The target is a thiol:disulfide interchange protein DsbD N-terminal domain-containing protein from Rhodothermales.

Target sequence: MYRVLILLLSVAALPAVAQPRASDLVEWRVRADRTAPGAEARVVLDATIAPGWRLYALDSPVGIPLTIAFDALPSGVRAGRVAQAEAREGYDAVFESKYPYFAGTGRVVQRLHVGEGVAAGTHEVAGAVRFAVCDDQICLPPTRRAFRVPLVVE

Starting binder: QKYFRFKFKPKSREELKKFINSGGFELLAQLIKDGYVYMILEKDDEMRFFRFPLNGNEFEPLDIRASTYEDILEFMEEIRER

Co-folded model of the target and the binder:
């Protein structure tokens, strides 16, 4: 008399995707252009944004504006003006206010002042972009994308 | 772990703007669902959850226990899926 034990392995295929994170919706590429002592350098931040999502631009009067902060700058290097590519204009019904945003792609350029006494060679610039994204219904919590890029002074 | 106290709430849309713009509150998250705005503000590592009608000023504090980014996402997903 054989007792047949049938093991039923039930694999529950749960939805793997919870509410996305802002870091999953924006791909950042960061670089610093080559520069010279006493010149102005550029840190270029390029964003690729998932379809259906809006990235808050600089200086948004509502919501969660995009900001850049530096953790470390080389000696004799200071942060200067920040600028951005042409942002689109949206309307926030919650705050009844216009705001600048990017969709598809975005670019922010942080200028650095490079002192006359900065040595030639490769330096390092470290910082982060703090950003948030919205679709038609939800604005996700802001997140931070750290970057560490070479600054070539020649 | 921080726990939001219920007795704090904005009285109007204009007061909400002032809390964020000059009162040191930071907008952490927002969701519009079924004519309501669900909103999370933070100040001094204390989160404040509330909702209000999109077309009104009846601000309702929510008793939500959250201390992490993940807790916020779970709350927002739960509301969105209702």
């Amino acid at each position: 008399m054989y007792r047949v034990l049938i093991l039923l392995l039930s694999v529950a295929a749960l939805p793997a995707v919870a509410q996305p994170r802002a870091s999953d919706l924006v791909e950042w590429r960061v670089r610093a252009d080559r520069t010279a002592p006493g010149a102005e350098a550029r840190v270029v931040l390029d964003a690729t944004i998932a379809p259906g999502w809006r990235l808050y631009a600089l200086d948004s009067p509502v919501g969660i504006p995009l900001t850049i902060a530096f953790d470390a700058l080389p000696s004799g290097v200071r942060a200067g003006r920040v600028a951005q590519a042409e942002a689109r204009e949206g309307y926030d019904a919650v705050f009844e206010s216009k705001y600048p945003y990017f969709a598809g792609t975005g670019r922010v350029v942080q200028r650095l002042h490079v002192g006359e006494g900065v040595a030639a060679g490769t330096h390092e610039v470290a910082g982060a972009v703090r950003f948030a994204v919205c679709d038609d219904q939800i604005c996700l919590p802001p997140t931070r994308r750290a970057f560490r890029v070479p600054l070539v002074v020649e | 772990q921080k726990y939001f106290r219920f007795k704090f709430k904005p009285k109007s849309r204009e007061e909400l703007k002032k809390f964020i713009n000059s009162g040191g509150f930071e907008l952490l998250a927002q969701l519009i669902k079924d004519g309501y705005v669900y909103m999370i503000l933070e100040k001094d590592d204390e989160m404040r959850f509330f909702r209000f009608p999109l077309n009104g000023n009846e601000f309702e504090p929510l008793d939500i226990r959250a201390s992490t980014y993940e807790d916020i996402l779970e709350f927002m997903e739960e509301i969105r899926e209702r």

All structures and binding outcomes here are computed rather than measured.

## Mutant 1: positions 17 and 28

The binder's first edits are K to A at position 17 and L to W at position 28. K17 rests against target F95 and hydrogen-bonds to its backbone, while L28 only grazes the target. The predicted effect is negative.

W28 meets target P141 and P142, but A17 loses the hydrogen bond, which may outweigh that gain. The starting binder remains the parent sequence, the best design so far and the basis for the next mutant.

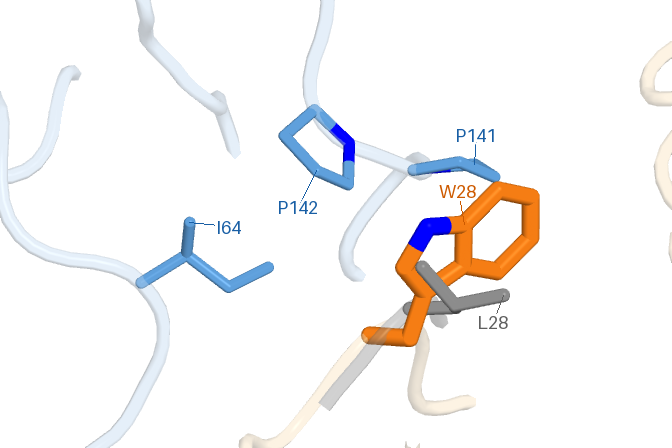
L to W at position 28 near target I64, P141 and P142, with the old side chain gray, the new one orange and target residues blue. In every panel, a dashed line is a polar contact in that particular model; the text follows the consensus of the predictions, so the two can differ.

## Mutant 2: positions 27, 29, 72 and 77

This mutant changes L to F at position 27, A to N at 29, I to W at 72 and E to M at 77. L27 touches target G63, I64 and F95, A29 and I72 touch target P141, and E77 touches target A18. By the model, it is far less likely to bind.

Of those contacts, only the one with I64 holds firm. The larger side chains may fit poorly around target P141.

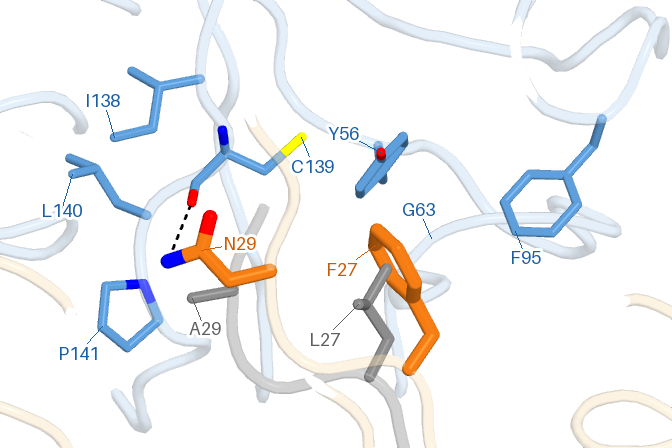
L to F at position 27 and A to N at 29, near target F95 and P141.

## Mutant 3: positions 13 and 33

The edits are R to H at position 13 and K to R at 33. R13 hydrogen-bonds to the backbone of target V94, and K33 brushes target Q137. The predicted effect is strongly negative.

No reliable complex emerges, so contacts cannot explain the result.

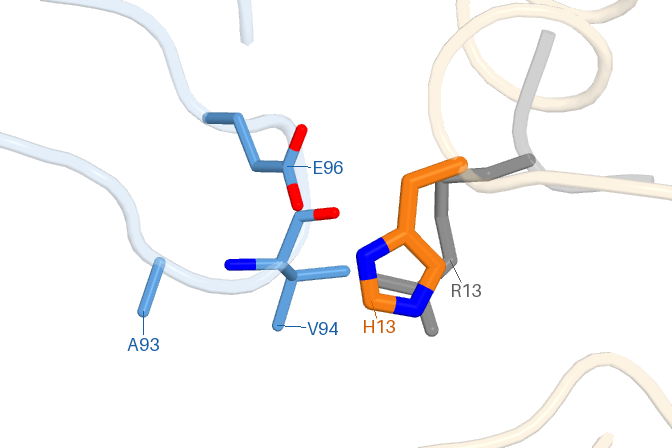
R to H at position 13, near target V94 and E96.

## Mutant 4: positions 29, 31, 32 and 73

Next come A to W at position 29, L to M at 31, I to M at 32 and L to S at 73. A29 and L73 contact target P141, L31 contacts target Q137 and I138, and I32 touches target V94 and hydrogen-bonds to Q137. Binding becomes less likely, by the model.

W29 reaches target I138 and P141, but binder Y69, I72 and M76 each lose an interaction there. The large ring may crowd their helix.

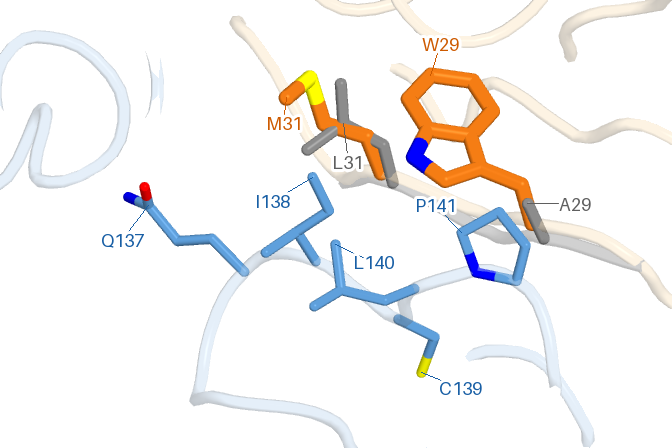
A to W at position 29 and L to M at 31, near target I138 and P141.

## Mutant 5: positions 2, 27, 28 and 71

This mutant combines K to Y at position 2, L to M at 27, L to W at 28 and D to E at 71. L27 lies against target G63, I64 and F95, L28 skims the surface, and K2 and D71 make no lasting contact. The predicted effect is positive, and all four edits enter the parent sequence.

Flexible M27 trades target I64 for C139, and W28 lies against target P141 and P142. Aromatic rings pair well with proline, and Y2 and E71 stay out of contact, so the two strand edits are the likelier contributors.

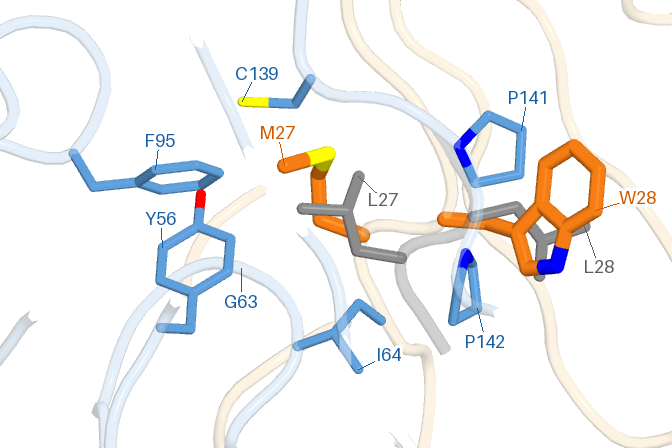
L to M at position 27 and L to W at 28, near target C139, P141 and P142.

## Mutant 6: positions 29 and 52

The edits A to Y at position 29 and F to N at 52 replace residues touching target P141 and V94, respectively. The model finds this mutant far less likely to bind than the new parent sequence.

Its placement is uncertain. Crowding at 29 and lost hydrophobic contact at 52 are possible causes.

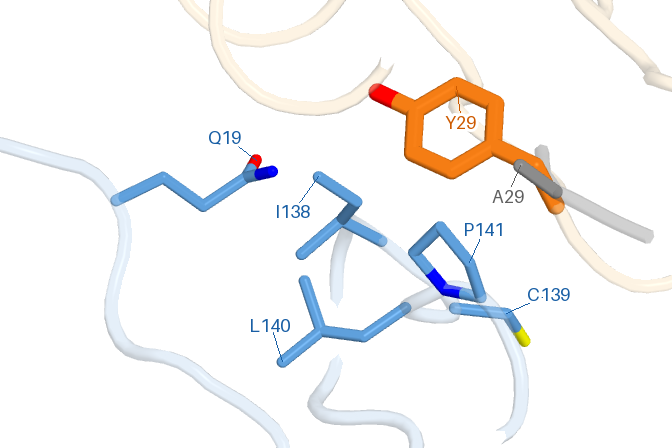
A to Y at position 29, near target I138 and P141.

## Mutant 7: positions 13 and 77

Here R changes to Y at position 13 and E to Q at 77. R13 bonds to the backbone of target V94, and E77 touches target Q19. A large negative effect is predicted.

Y13 keeps the hydrogen bond, but Q77 makes only glancing contact and binder E26 loses its salt bridge to target R130. Keeping that hydrogen bond is apparently not enough.

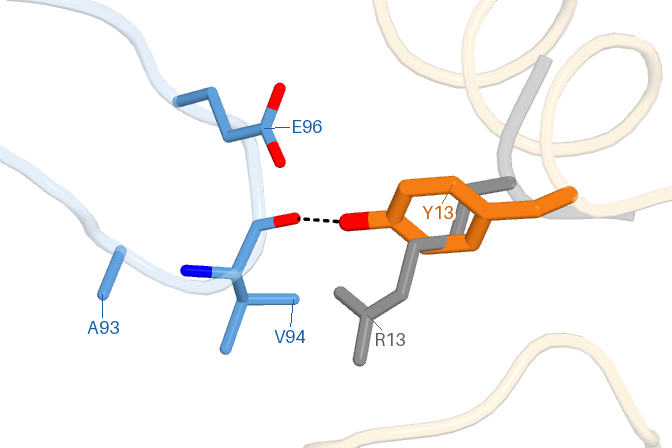
R to Y at position 13, near target V94 and E96.

## Mutant 8: positions 16, 73, 76 and 77

The edits are L to Y at position 16, L to A at 73, M to F at 76 and E to R at 77. The old helix residues touch target F95, P141, I138 and Q19, respectively. Binding is far less likely, by the model.

Without a trustworthy structure, the cause stays open.

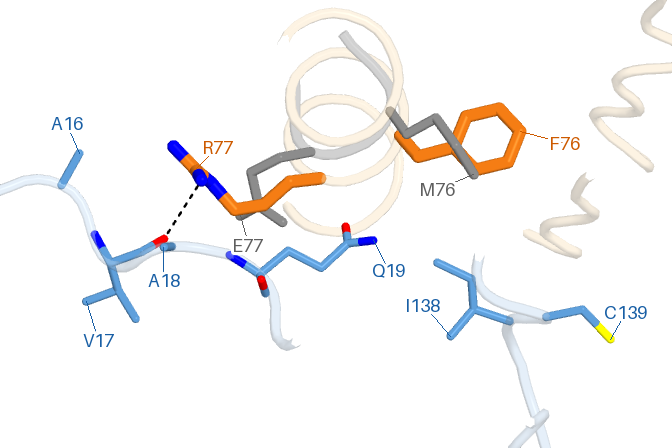
E to R at position 77 and M to F at 76, near target Q19 and I138.

## Mutant 9: positions 26, 28, 69 and 76

This mutant changes E to D at position 26, W to M at 28, Y to L at 69 and M to S at 76. E26 pairs with target R130, W28 covers target P141 and P142, Y69 engages target R21 and P141, and M76 touches target I138. The predicted effect is strongly negative.

D26 loses the salt bridge, M28 keeps only P142, L69 keeps only P141, and S76 scarcely reaches I138. The smaller side chains probably fall short of their partners.

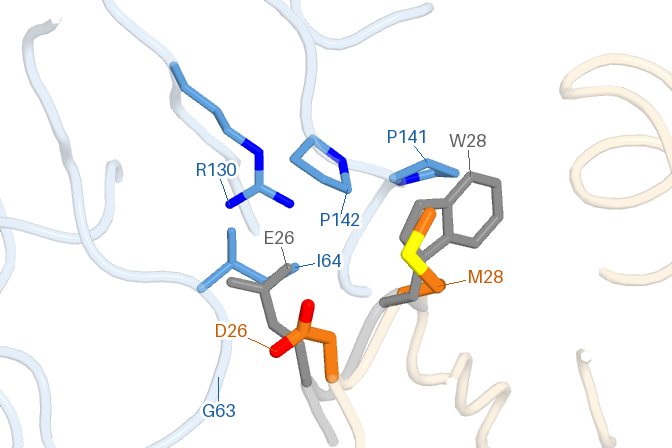
W to M at position 28 and E to D at 26, near target R130 and P142.

## Mutant 10: positions 16, 30, 31 and 61

Next are L to I at position 16, Q to A at 30, L to V at 31 and P to Q at 61. L16 touches target F95, Q30 bonds to target C139, L31 touches target Q137 and I138, and loop residue P61 has no steady partner. By the model, the mutant is much less likely to bind.

A30 retains the bond, which joins two backbones, but I16 loses F95 and V31 loses Q137. Side chains that branch nearer the backbone may lack leucine's reach.

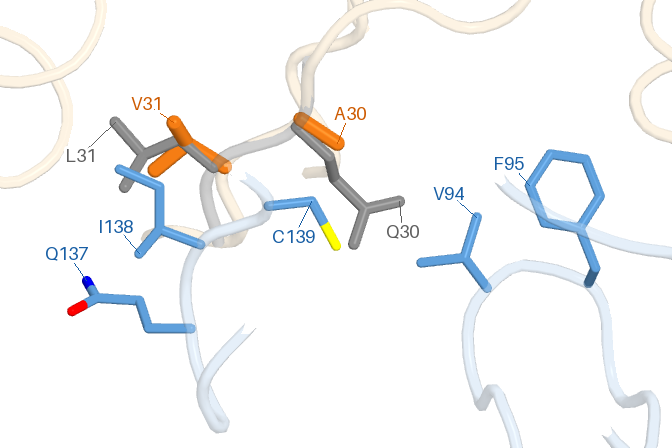
Q to A at position 30 and L to V at 31, near target Q137 and C139.

## Mutant 11: positions 30 and 69

The edits are Q to A at position 30 and Y to L at 69. Q30 pairs with the backbone of target C139, while Y69 touches target R21 and P141 and hydrogen-bonds to the latter's backbone. The predicted effect is negative.

The binder shifts, with A30 still bonded and L69 touching only P141. Losing tyrosine's ring and hydroxyl is a plausible cost.

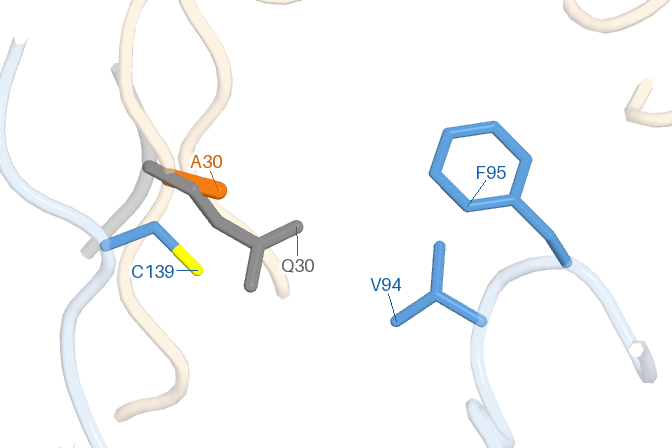
Q to A at position 30, near target V94, F95 and C139.

## Mutant 12: positions 29 and 31

Here A changes to V at position 29 and L to V at 31. A29 sits against target P141, and L31 against target Q137 and I138. The model rates binding far less likely.

V29 keeps its contact, but V31 loses Q137, and binder W28 moves from the prolines to target V62 and G63. Even small shape changes seem to disturb this strand's fit.

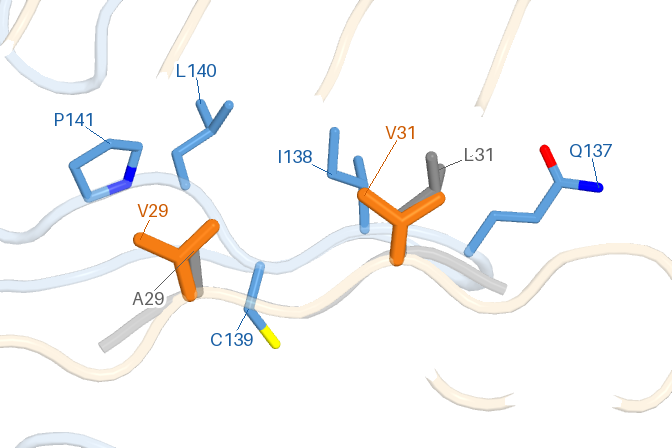
A to V at position 29 and L to V at 31, near target Q137 and P141.

## Mutant 13: positions 28, 30, 77 and 80

This mutant carries W to Q at position 28, Q to L at 30, E to I at 77 and R to Q at 80. W28 covers target P141 and P142, and the others engage target C139, Q19 and Q137, respectively. It is less likely to bind, by the model.

L30 adds packing against target V94 and C139, and I77 keeps Q19. However, Q28 loses P141 and Q80 loses Q137, which may outweigh the gains.

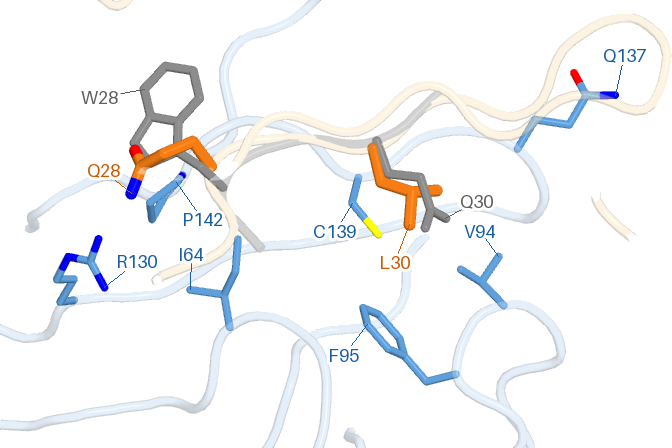
Q to L at position 30 and W to Q at 28, near target V94, C139 and P142.

## Mutant 14: positions 16 and 26

The edits L to I at position 16 and E to V at 26 replace partners of target F95 and R130, respectively. The predicted effect is large and negative.

Both contacts disappear. Valine cannot form a salt bridge, and isoleucine again misses F95, so either edit could contribute.

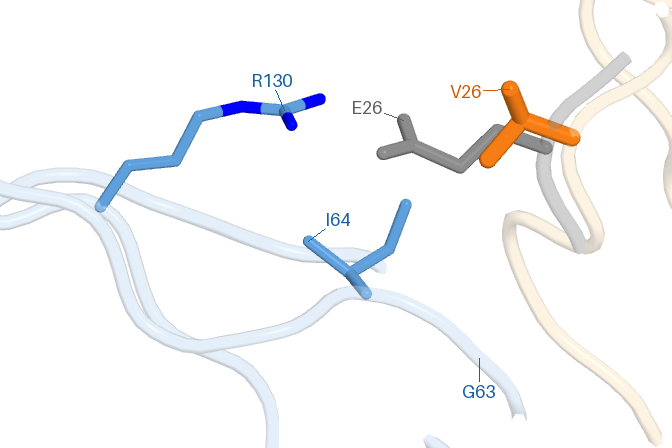
E to V at position 26, near target I64 and R130.

## Mutant 15: positions 13 and 81

Now R changes to F at position 13 and E to R at 81. R13 bonds to the backbone of target V94, while E81 has no lasting contact. By the model, binding is much less likely.

The binder cannot be placed reliably. Phenylalanine's side chain cannot donate that hydrogen bond, but mutant 7 suggests more is involved.

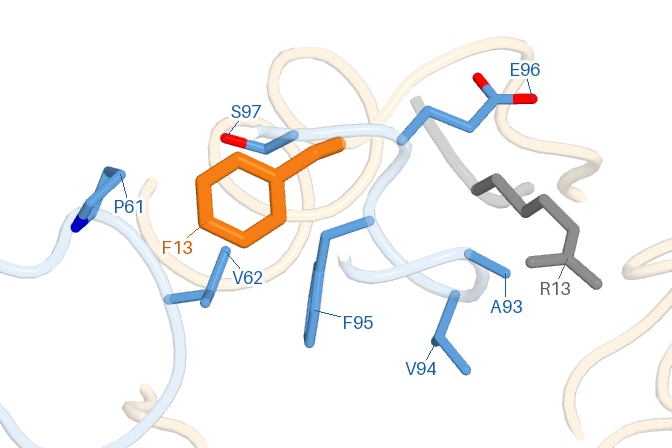
R to F at position 13, laid onto the parent sequence's pose near target V94 and E96.

## Mutant 16: positions 54, 73, 77 and 80

The edits are L to F at position 54, L to A at 73, E to Y at 77 and R to E at 80. L54 grazes target V94, and the others contact target P141, Q19 and Q137, respectively. A strongly negative effect is predicted.

The binder shifts: F54 meets target A93 and V94, A73 loses contact, Y77 only brushes Q19, and E80 trades Q137 for Q19. Shrinking 73 and reversing the charge at 80 may unseat their helix.

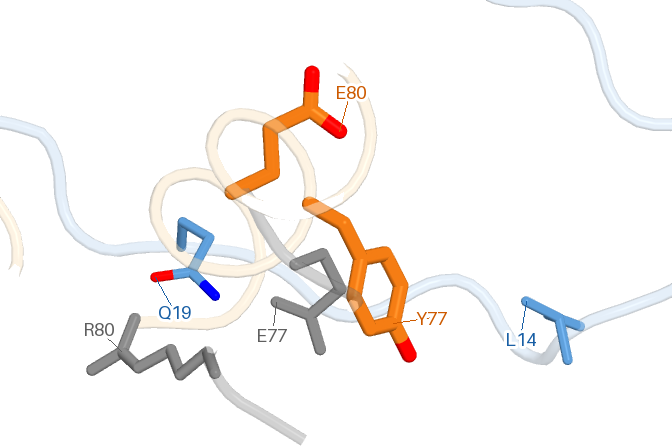
R to E at position 80 and E to Y at 77 near target L14 and Q19, with the old binder laid onto the new pose.

## Mutant 17: positions 77 and 81

This mutant changes E to Y at position 77 and E to F at 81. E77 touches target Q19, and E81 has no steady partner. It is far more likely to bind, by the model, and both edits are kept.

Y77 lies against target Q19, P20 and L140 and hydrogen-bonds to the backbone of P20, while F81 makes no stable contact. Tyrosine's ring and hydroxyl are the likelier cause, though neither edit is tested alone. Mutant 16 suggests that Y77 depends on its surroundings.

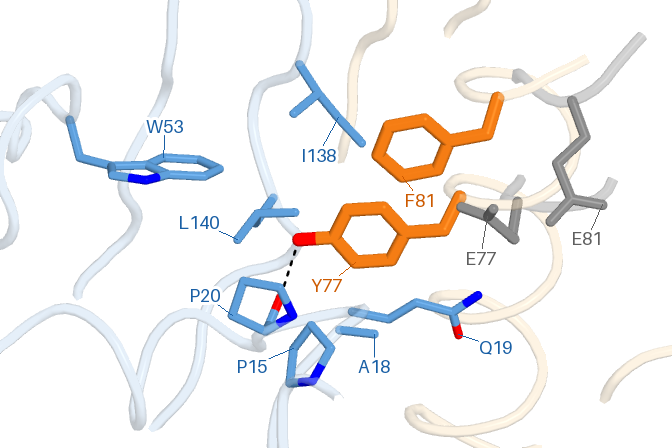
E to Y at position 77 and E to F at 81, with target Q19, P20 and L140.

## What the predictions favor

The best design combines the edits of mutants 5 and 17 and is, by the model, far more likely to bind than the starting binder.

Final binder: QYYFRFKFKPKSREELKKFINSGGFEMWAQLIKDGYVYMILEKDDEMRFFRFPLNGNEFEPLDIRASTYEEILEFMYEIRFR

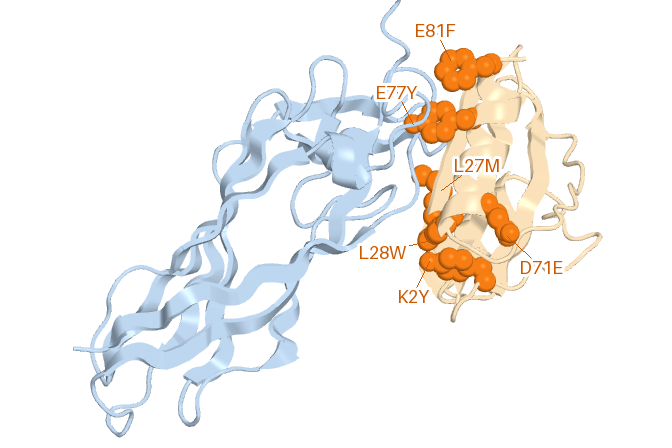
The final complex, with the target pale blue, the binder pale orange and side chains that differ from the start as orange spheres.

The predictions favor a binder strand whose backbone at positions 30 and 32 pairs with target C139 and Q137, with tryptophan at 28 over the target's prolines, alanine at 29 and leucine at 31. Hydrophobic binder residues L16, I20, M27 and M39 surround target F95, while V37 and F52 cover target V94.

On the binder's second helix, tyrosines at 69 and 77 combine packing with hydrogen bonds to the target backbone, and M76 covers target I138. Binder E26, E70 and R80 supply opposite charges for target R130, R21 and D135.

Because the edits come in groups, single-position lessons remain inferences. Still, the predictions argue against enlarging binder A29, swapping L16 or L31 for beta-branched residues, shrinking Y69 or L73, removing the charge of E26 or R80, and replacing R13, even though it shows no steady contact in the final complex.